Changes to a nanobody designed against a DUF1878 family protein

The target was a DUF1878 family protein from Bacillaceae.

Target sequence: MDINEVMKRMNKLEYHQKLLLKVIENRNLEFFKLIVEKSLTEREVKDFFRLCEELSMELEEQKAEGFVYFHPLYNKFKYGLHKNLEPKEVVQACLAQGLFSSLMSEFVKYP

Starting nanobody, numbered sequentially along the chain: QVQLQESGGGLVQAGGSLRLSCAASGNIDISERTGWYRQAPGKEREFVAAIMSRGITDYADSVKGRFTISRDNAKNTVYLQMNSLKPEDTAVYYCASDYPLYWGQGTQVTVSS

Folding the sequences together gives this model.
């Protein structure tokens, strides 16, 4: 194992340690718990947040245009999601932690 | 060292209004996601409202239409305008940033009937 791999693993461990301390302090951080369980890096989590922000903007634009069917947005979510994350599990974790409530409230409607 | 400072809490009669402020230190870029959570005695901390990097807002169903979140980037401050307050809005209100990774100390809001 080279030094670059060790540094990447150390950074991931430090990030997970920070998240675990917050989970202990606040029992309603189901998304952070999921990130630790699925071993996502900080960069991968930021990529997820960027995806959800883009989809949230698209959702509001489509609602303003009168759309009431958002399954295509849910498909974009599923295709953009990290391979270790299950779509339904992520939606529930986000709702429990209060992340992207409007977006996830629409997504929870689709199988 | 990251610091979020809430202010504007207090005692108000039902139907009244309050405006909460959350000032961040220069270490926090409040243009990221910043939001409000609340915790009533004996209950779990619950999401109230958030404002995201592109100005998109998100509200819990229980406060939609009554609360408005906004941001002043020049002052590095986020505001929560609370209108039509109800006794069930009584709680300690916490400012939180970064989904939330960082928390303020909280400010008490008490709504009397």
């Amino acid at each position: 194992m080279d030094i670059n791999e060790v540094m990447k693993r150390m950074n991931k461990l430090e990030y997970h340690q920070k998240l675990l301390l917050k989970v202990i302090e606040n029992r309603n951080l189901e998304f952070f718990k999921l990130i630790v369980e699925k071993s996502l890096t900080e960069r991968e989590v930021k990529d997820f947040f960027r995806l959800c922000e883009e989809l949230s903007m698209e959702l509001e634009e489509q609602k303003a245009e009168g759309f009431v069917y958002f399954h295509p947005l849910y498909n974009k979510f599923k295709y953009g999601l990290h391979k270790n994350l299950e779509p339904k599990e992520v939606v529930q974790a986000c709702l429990a932690q209060g992340l992207f409530s409007s977006l996830m409230s629409e997504f929870v409607k689709y199988p | 060292q990251v610091q979020l400072q809430e202010s504007g809490g207090g005692l108000v009669q039902a139907g009244g209004s309050l405006r909460l402020s959350c000032a961040a230190s220069g270490n926090i870029d409040i243009s990221e996601r910043t939001g409000w959570y609340r915790q009533a005695p004996g209950k779990e901390r619950e999401f109230v409202a958030a404002i995201m990097s592109r100005g998109i807002t998100d509200y819990a169903d229980s406060v939609k239409g009554r609360f408005t979140i906004s941001r002043d980037n020049a002052k590095n401050t986020v505001y929560l305008q609370m209108n039509s307050l109800k006794p069930e809005d009584t709680a300690v209100y916490y400012c939180a940033s970064d989904y939330p990774l960082y928390w303020g100390q909280g400010t008490q809001v008490t709504v009397s009937s």

All structures and binding effects described here were predicted by computation, and none was measured.

The first mutant changed the nanobody's tyrosine 59 to arginine and leucine 101 to aspartate, and predicted binding was unchanged. In CDR2, Tyr59 had only grazed target Ser101, and arginine found no lasting partner. In CDR3, Asp101 formed a salt bridge with target Lys22, where leucine had made no regular contact. Framework hydrogen bonds from Tyr37 to target Gln97 and from Glu44 to target Asn28 disappeared, perhaps offsetting that gain. The starting design remained the parent.

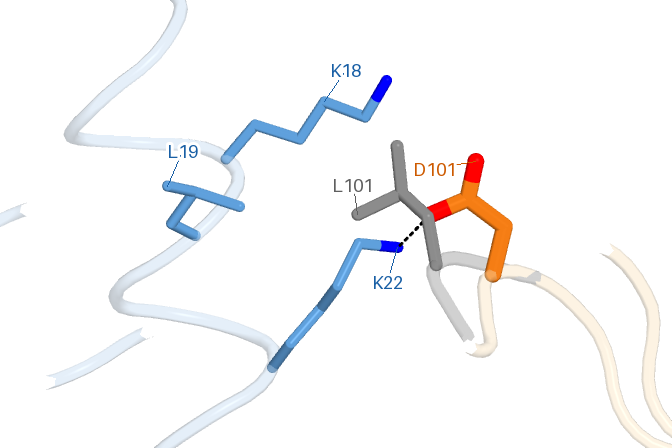
Leucine 101 to aspartate near target Lys18, Leu19 and Lys22, with the old side chain gray, the new one orange and target residues blue. Throughout, dashed lines are the polar contacts of just the one model drawn; the text counts only contacts that most of the models share.

Changing aspartate 98 to phenylalanine in CDR3 was predicted to be damaging. The aspartate had brushed target Phe32, and the mutant could not be placed reliably on the target. So faint a contact did not explain the loss.

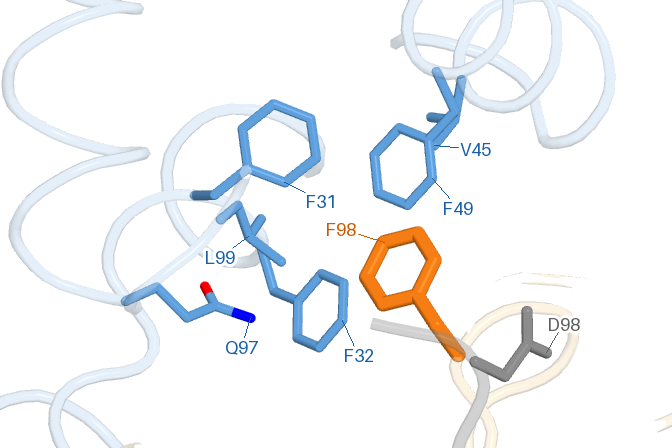
Aspartate 98 to phenylalanine, with target Phe31, Phe32, Phe49 and Leu99.

Tyrosine 59 to lysine was predicted to be tolerated. Lysine lay just within reach of target Ser101 and Ser102, much as tyrosine had skimmed Ser101, so this side chain seemed to contribute little. The parent was retained.

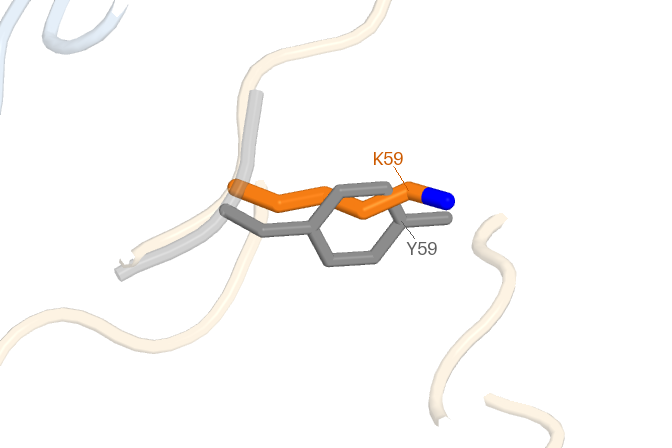
Tyrosine 59 to lysine, with no target residue near enough to draw.

With tyrosine 59 to serine and aspartate 98 to proline, the design ranked level with the parent and was set aside. Neither new residue kept a regular contact, and the backbone hydrogen bond from nanobody Tyr99 to target Gln97 was lost. Aspartate was thus dispensable at position 98, suggesting that phenylalanine's bulk had caused the earlier trouble.

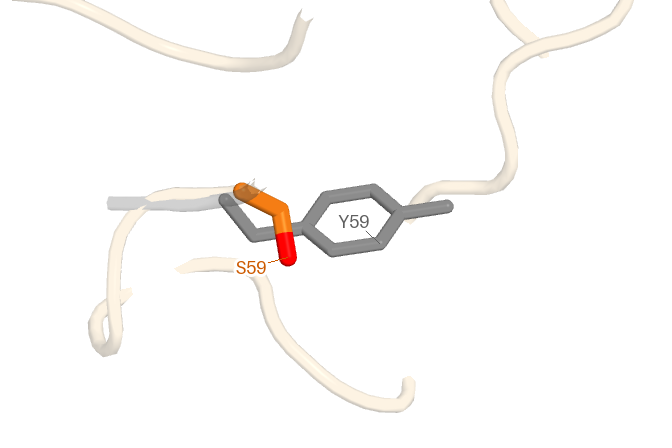
Tyrosine 59 to serine, with no target residue in drawing range.

Isoleucine 28 to valine and arginine 33 to histidine, both in CDR1, gave higher predicted affinity. Position 28 had no consistent contact in either form. Arg33 had hydrogen-bonded to the backbone of target Gly98, whereas His33 rested against target Leu99, and a compact ring may have suited that nonpolar neighbour. Nanobody Pro100 also settled against target Gln97, while Glu44 lost its bond to target Asn28. Neither change was tested alone, and both passed into the new parent.

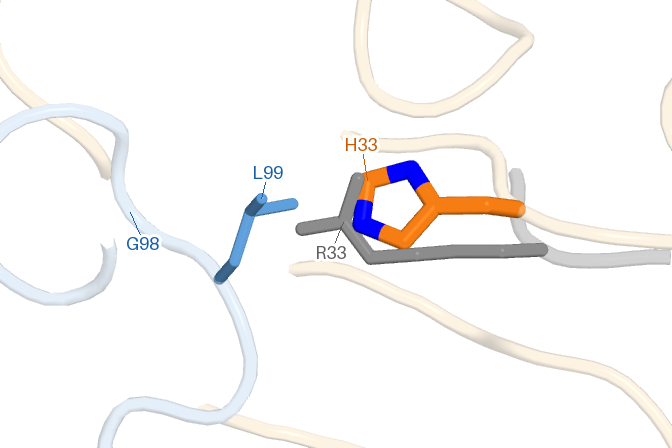
Arginine 33 to histidine beside target Gly98 and Leu99.

A CDR2 mutant carrying threonine 57 to serine and aspartate 58 to arginine ranked far lower. Thr57 had not engaged the target, but Asp58 had hydrogen-bonded to the backbone of target Phe100, Ser101 and Ser102 and to the Ser102 side chain. No dependable complex emerged. A carboxylate readily accepts hydrogen bonds from backbone amides, which arginine's side chain cannot do, making position 58 the likelier cause.

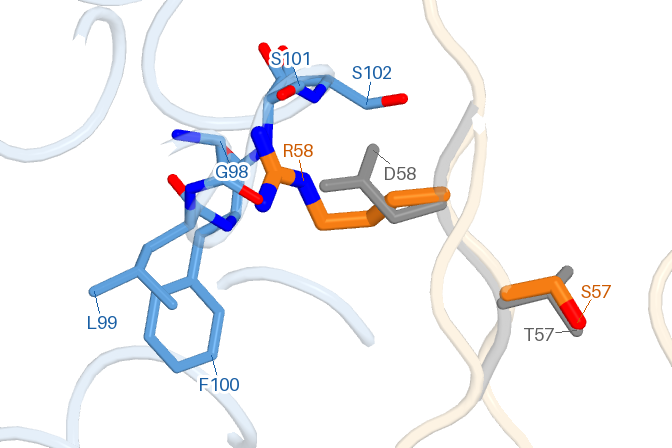
Threonine 57 to serine and aspartate 58 to arginine, overlaid on the parent's pose by target Phe100, Ser101 and Ser102.

Predicted binding was greatly reduced by tyrosine 99 to arginine together with leucine 101 to tyrosine. Nanobody Tyr99 had nestled against target Phe32, Phe49 and Leu99, with hydrogen bonds to Glu53 and, through its backbone, Gln97. Leu101 had by now come to lean on target Phe32. The mutant's position was uncertain, plausibly because a charged side chain fitted poorly among these hydrophobic residues.

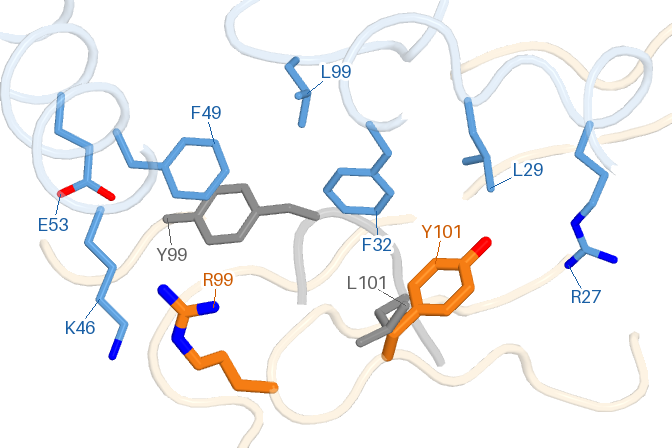
Tyrosine 99 to arginine and leucine 101 to tyrosine, overlaid on the parent's pose near target Phe32, Phe49, Glu53 and Leu99.

Aspartate 58 to glycine with leucine 101 to proline was predicted to be severely damaging. Again the model found no convincing placement. Glycine removed the carboxylate that held the target's Phe100 to Ser102 stretch, while proline replaced a contact with target Phe32 and may have distorted CDR3. Either could have contributed.

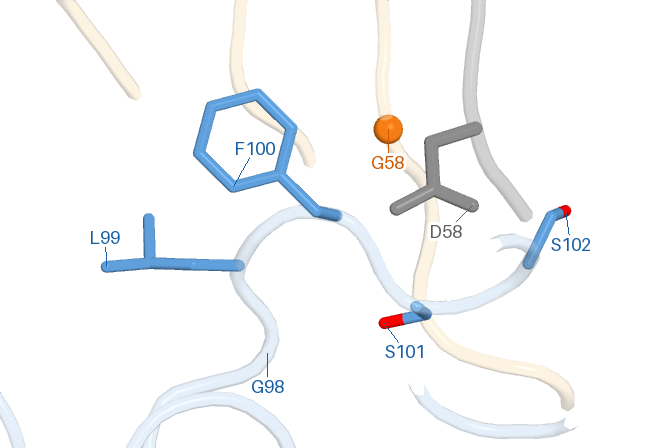
Aspartate 58 to glycine, with target Phe100, Ser101 and Ser102.

Proline 100 to asparagine, in CDR3, ranked far higher. Proline had simply lain against target Gln97, but asparagine hydrogen-bonded to that residue's backbone and touched target Leu99. Proline cannot donate a hydrogen bond, so the new polar link was a plausible source of the gain. It came despite nanobody Arg54 losing its salt bridge to target Glu54, Phe47 leaving target Gly98, and Asp58 easing off target Phe100 and nearing the like-charged target Glu60. This mutant became the parent.

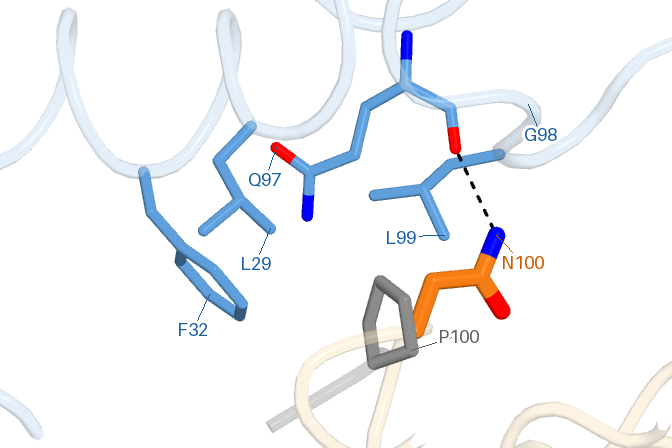
Proline 100 to asparagine, with target Phe32, Gln97, Gly98 and Leu99.

Predicted affinity was much lower with tyrosine 99 to valine and asparagine 100 to histidine. Valine touched target Phe31, Phe32 and Phe49 but gave up tyrosine's contacts with target Leu99 and Phe100 and its hydrogen bonds. Histidine met target Phe32, Gln97 and Leu99 and bonded to Gln97, though no longer to its backbone. Nanobody His33 gained contacts with target Phe49 and Phe100, but the added packing apparently could not replace what was lost.

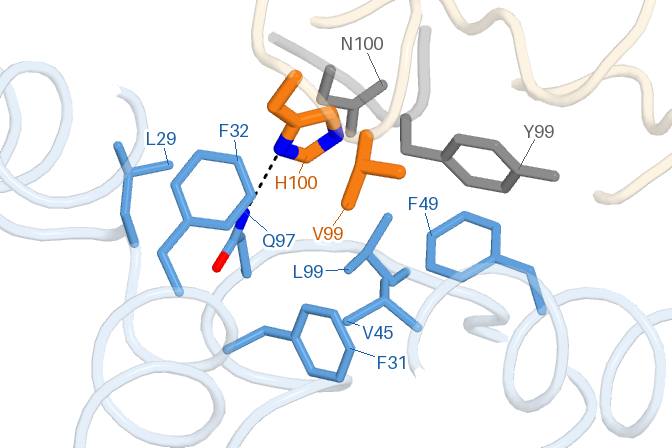
Tyrosine 99 to valine and asparagine 100 to histidine among target Phe31, Phe32, Phe49, Gln97 and Leu99.

The mutant with glutamate 32 to tyrosine ranked worse. This CDR1 glutamate had formed a salt bridge with target Arg50, and the uncharged tyrosine made no lasting contact. Losing the charge pair was the simplest explanation.

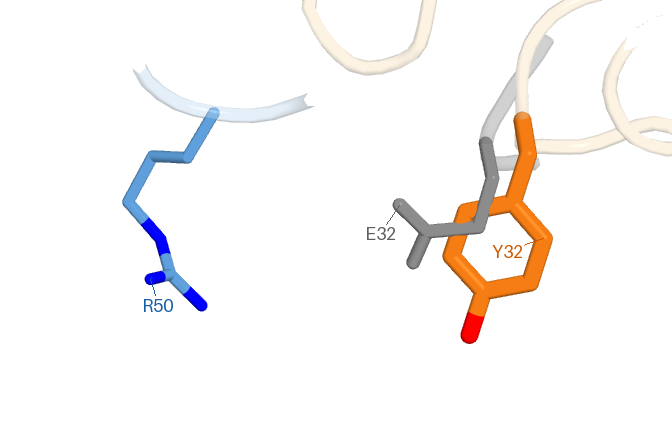
Glutamate 32 to tyrosine near target Arg50.

Combining isoleucine 56 to phenylalanine with tyrosine 99 to proline reduced predicted binding. In CDR2, position 56 traded contact with target Glu53 for target Met57. Proline still reached target Phe49 and Leu99 but lacked tyrosine's hydrogen bonds and its contacts with target Phe32 and Phe100. The nanobody shifted on the target, and Asn100 lost its bond to target Gln97, so the effects probably spread beyond the changed sites.

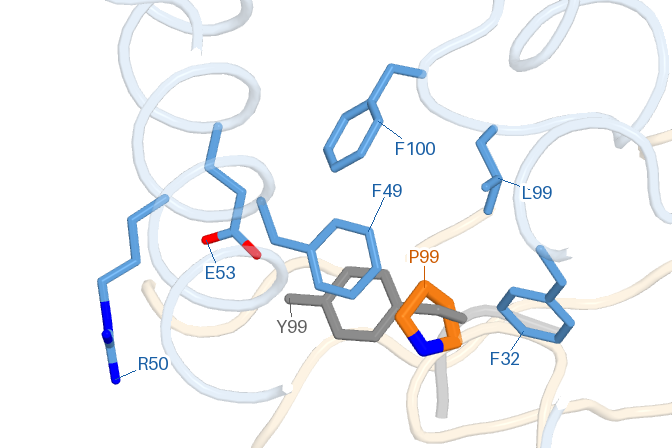
Tyrosine 99 to proline, with target Phe32, Phe49, Glu53, Leu99 and Phe100.

Arginine 54 to valine plus tyrosine 99 to lysine ranked far worse, and no trustworthy complex was obtained. Arg54, in CDR2, had only skimmed target Glu54 in this parent, whereas Tyr99 had been extensively engaged. As with arginine, a charged chain at position 99 probably made a poor substitute for the ring, although every replacement there had come with a second change.

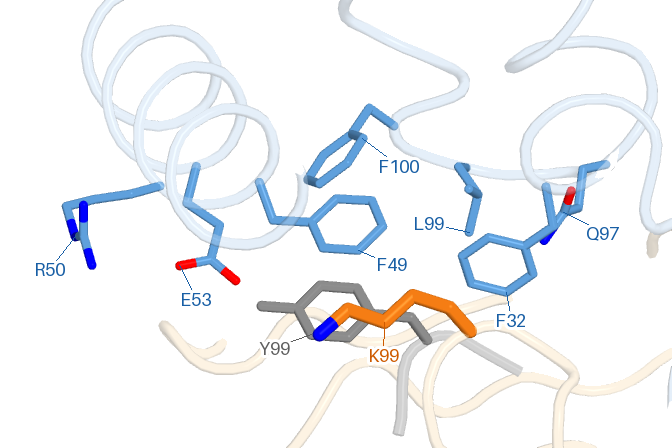
Tyrosine 99 to lysine, with target Phe32, Phe49, Glu53 and Leu99.

Leucine 101 to alanine left predicted binding essentially unchanged. The smaller side chain touched target Lys22 instead of Phe32. Nanobody Arg54 regained its salt bridge with target Glu54 but also approached the like-charged target Arg50, and Asp58 moved away from target Glu60. Leucine appeared dispensable here, though the parent was kept.

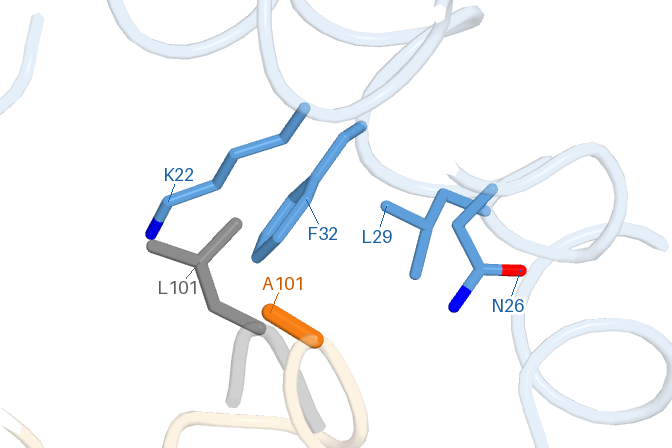
Leucine 101 to alanine, with target Lys22, Leu29 and Phe32.

Histidine 33 to tryptophan and leucine 101 to tryptophan were together predicted to be advantageous. His33 had been only marginally in contact with target Leu99 in this parent, while Trp33 lay against both Leu99 and Phe100 of the target. Trp101 kept leucine's contact with target Phe32. Broad indole rings may have covered these hydrophobic residues more fully, although their separate shares were unknown. Both were carried into the new parent.

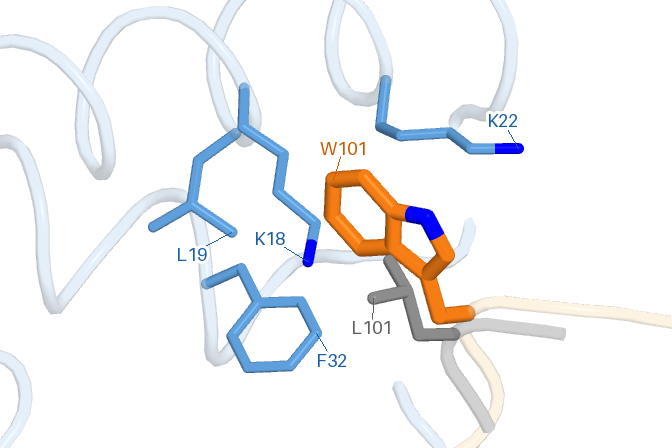
Leucine 101 to tryptophan, with target Lys18, Leu19, Lys22 and Phe32.

With serine 53 to leucine and arginine 54 to glycine, predicted affinity was far lower. Nanobody Ser53 had hydrogen-bonded to target Glu53, which leucine, lacking a hydroxyl, merely brushed. Glycine gave up arginine's faint contacts with target Glu53 and Glu54. The pair removed both a hydrogen bond donor and a positive charge beside an acidic patch, and glycine may also have loosened CDR2.

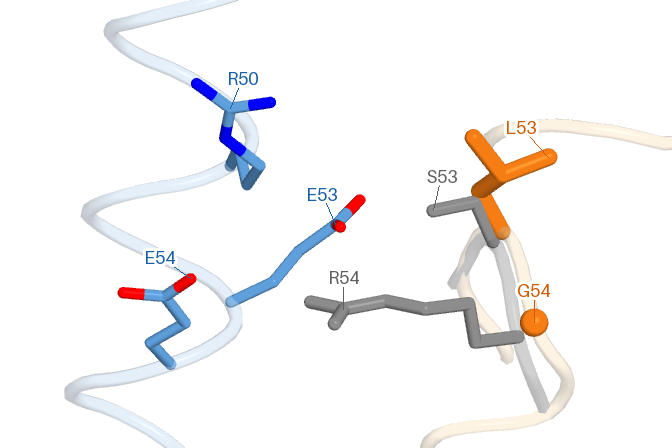
Serine 53 to leucine and arginine 54 to glycine, with target Arg50, Glu53 and Glu54.

Isoleucine 56 to asparagine with tryptophan 101 to leucine ranked lower. Asparagine kept the contact with target Glu53 and added Met57, while leucine touched target Lys18 and Lys22 as well as Phe32. Nanobody Tyr102 also reached target Lys22, but the backbone hydrogen bond from nanobody Tyr59 to target Ser102 was lost. Touching more residues did not help, and the contacts did not reveal which change was responsible.

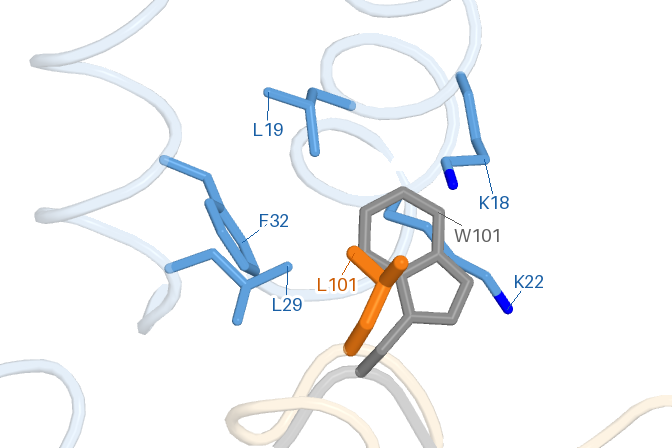
Tryptophan 101 to leucine, with target Lys18, Lys22, Leu29 and Phe32.

The best design was therefore the double-tryptophan parent, which ranked far higher than the start and had a confidently predicted interface. Overall it carried isoleucine 28 to valine, arginine 33 to tryptophan, proline 100 to asparagine and leucine 101 to tryptophan.

Final sequence: QVQLQESGGGLVQAGGSLRLSCAASGNVDISEWTGWYRQAPGKEREFVAAIMSRGITDYADSVKGRFTISRDNAKNTVYLQMNSLKPEDTAVYYCASDYNWYWGQGTQVTVSS

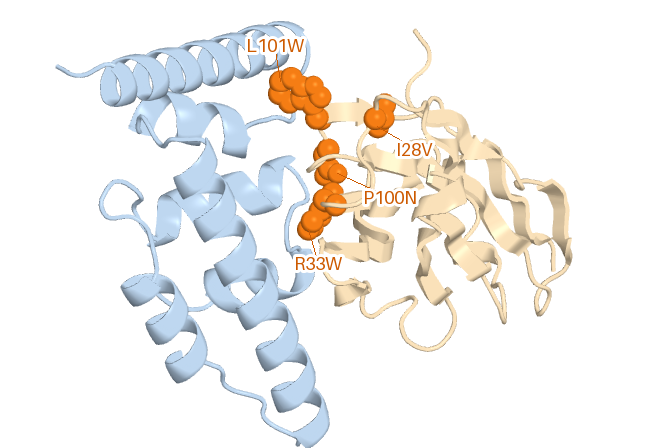
The final complex, with the target pale blue, the nanobody pale orange and side chains that differ from the start as orange spheres.

The predictions favored a nanobody that covered the target's hydrophobic residues with aromatic rings. Nanobody Tyr99 lay against target Phe49 and Leu99, Trp33 against target Leu99 and Phe100, and Trp101 against target Phe32, although position 101 also tolerated smaller residues. Nanobody Met52 added contact with target Phe100, and Met52 and Ile56 both met target Glu53.

They also favored well-placed polar groups around that patch. Asparagine at nanobody position 100, bonding to the backbone of target Gln97, gave the clearest gain from a single change. Nanobody Asp58 bonded to target Ser102, Ser53 to target Glu53, and framework Tyr37 to the backbone of target Gly98. Glutamate was preferred to tyrosine at nanobody position 32, near target Arg50, while position 59 accepted varied side chains.

The changes to avoid, by these predictions, were phenylalanine at nanobody position 98 and loss of the acid at position 32. With the caution that they were tested only in pairs, the same went for charged or small replacements of Tyr99, removal of the Asp58 carboxylate, substitutions of Ile56, and stripping the polar side chains from positions 53 and 54.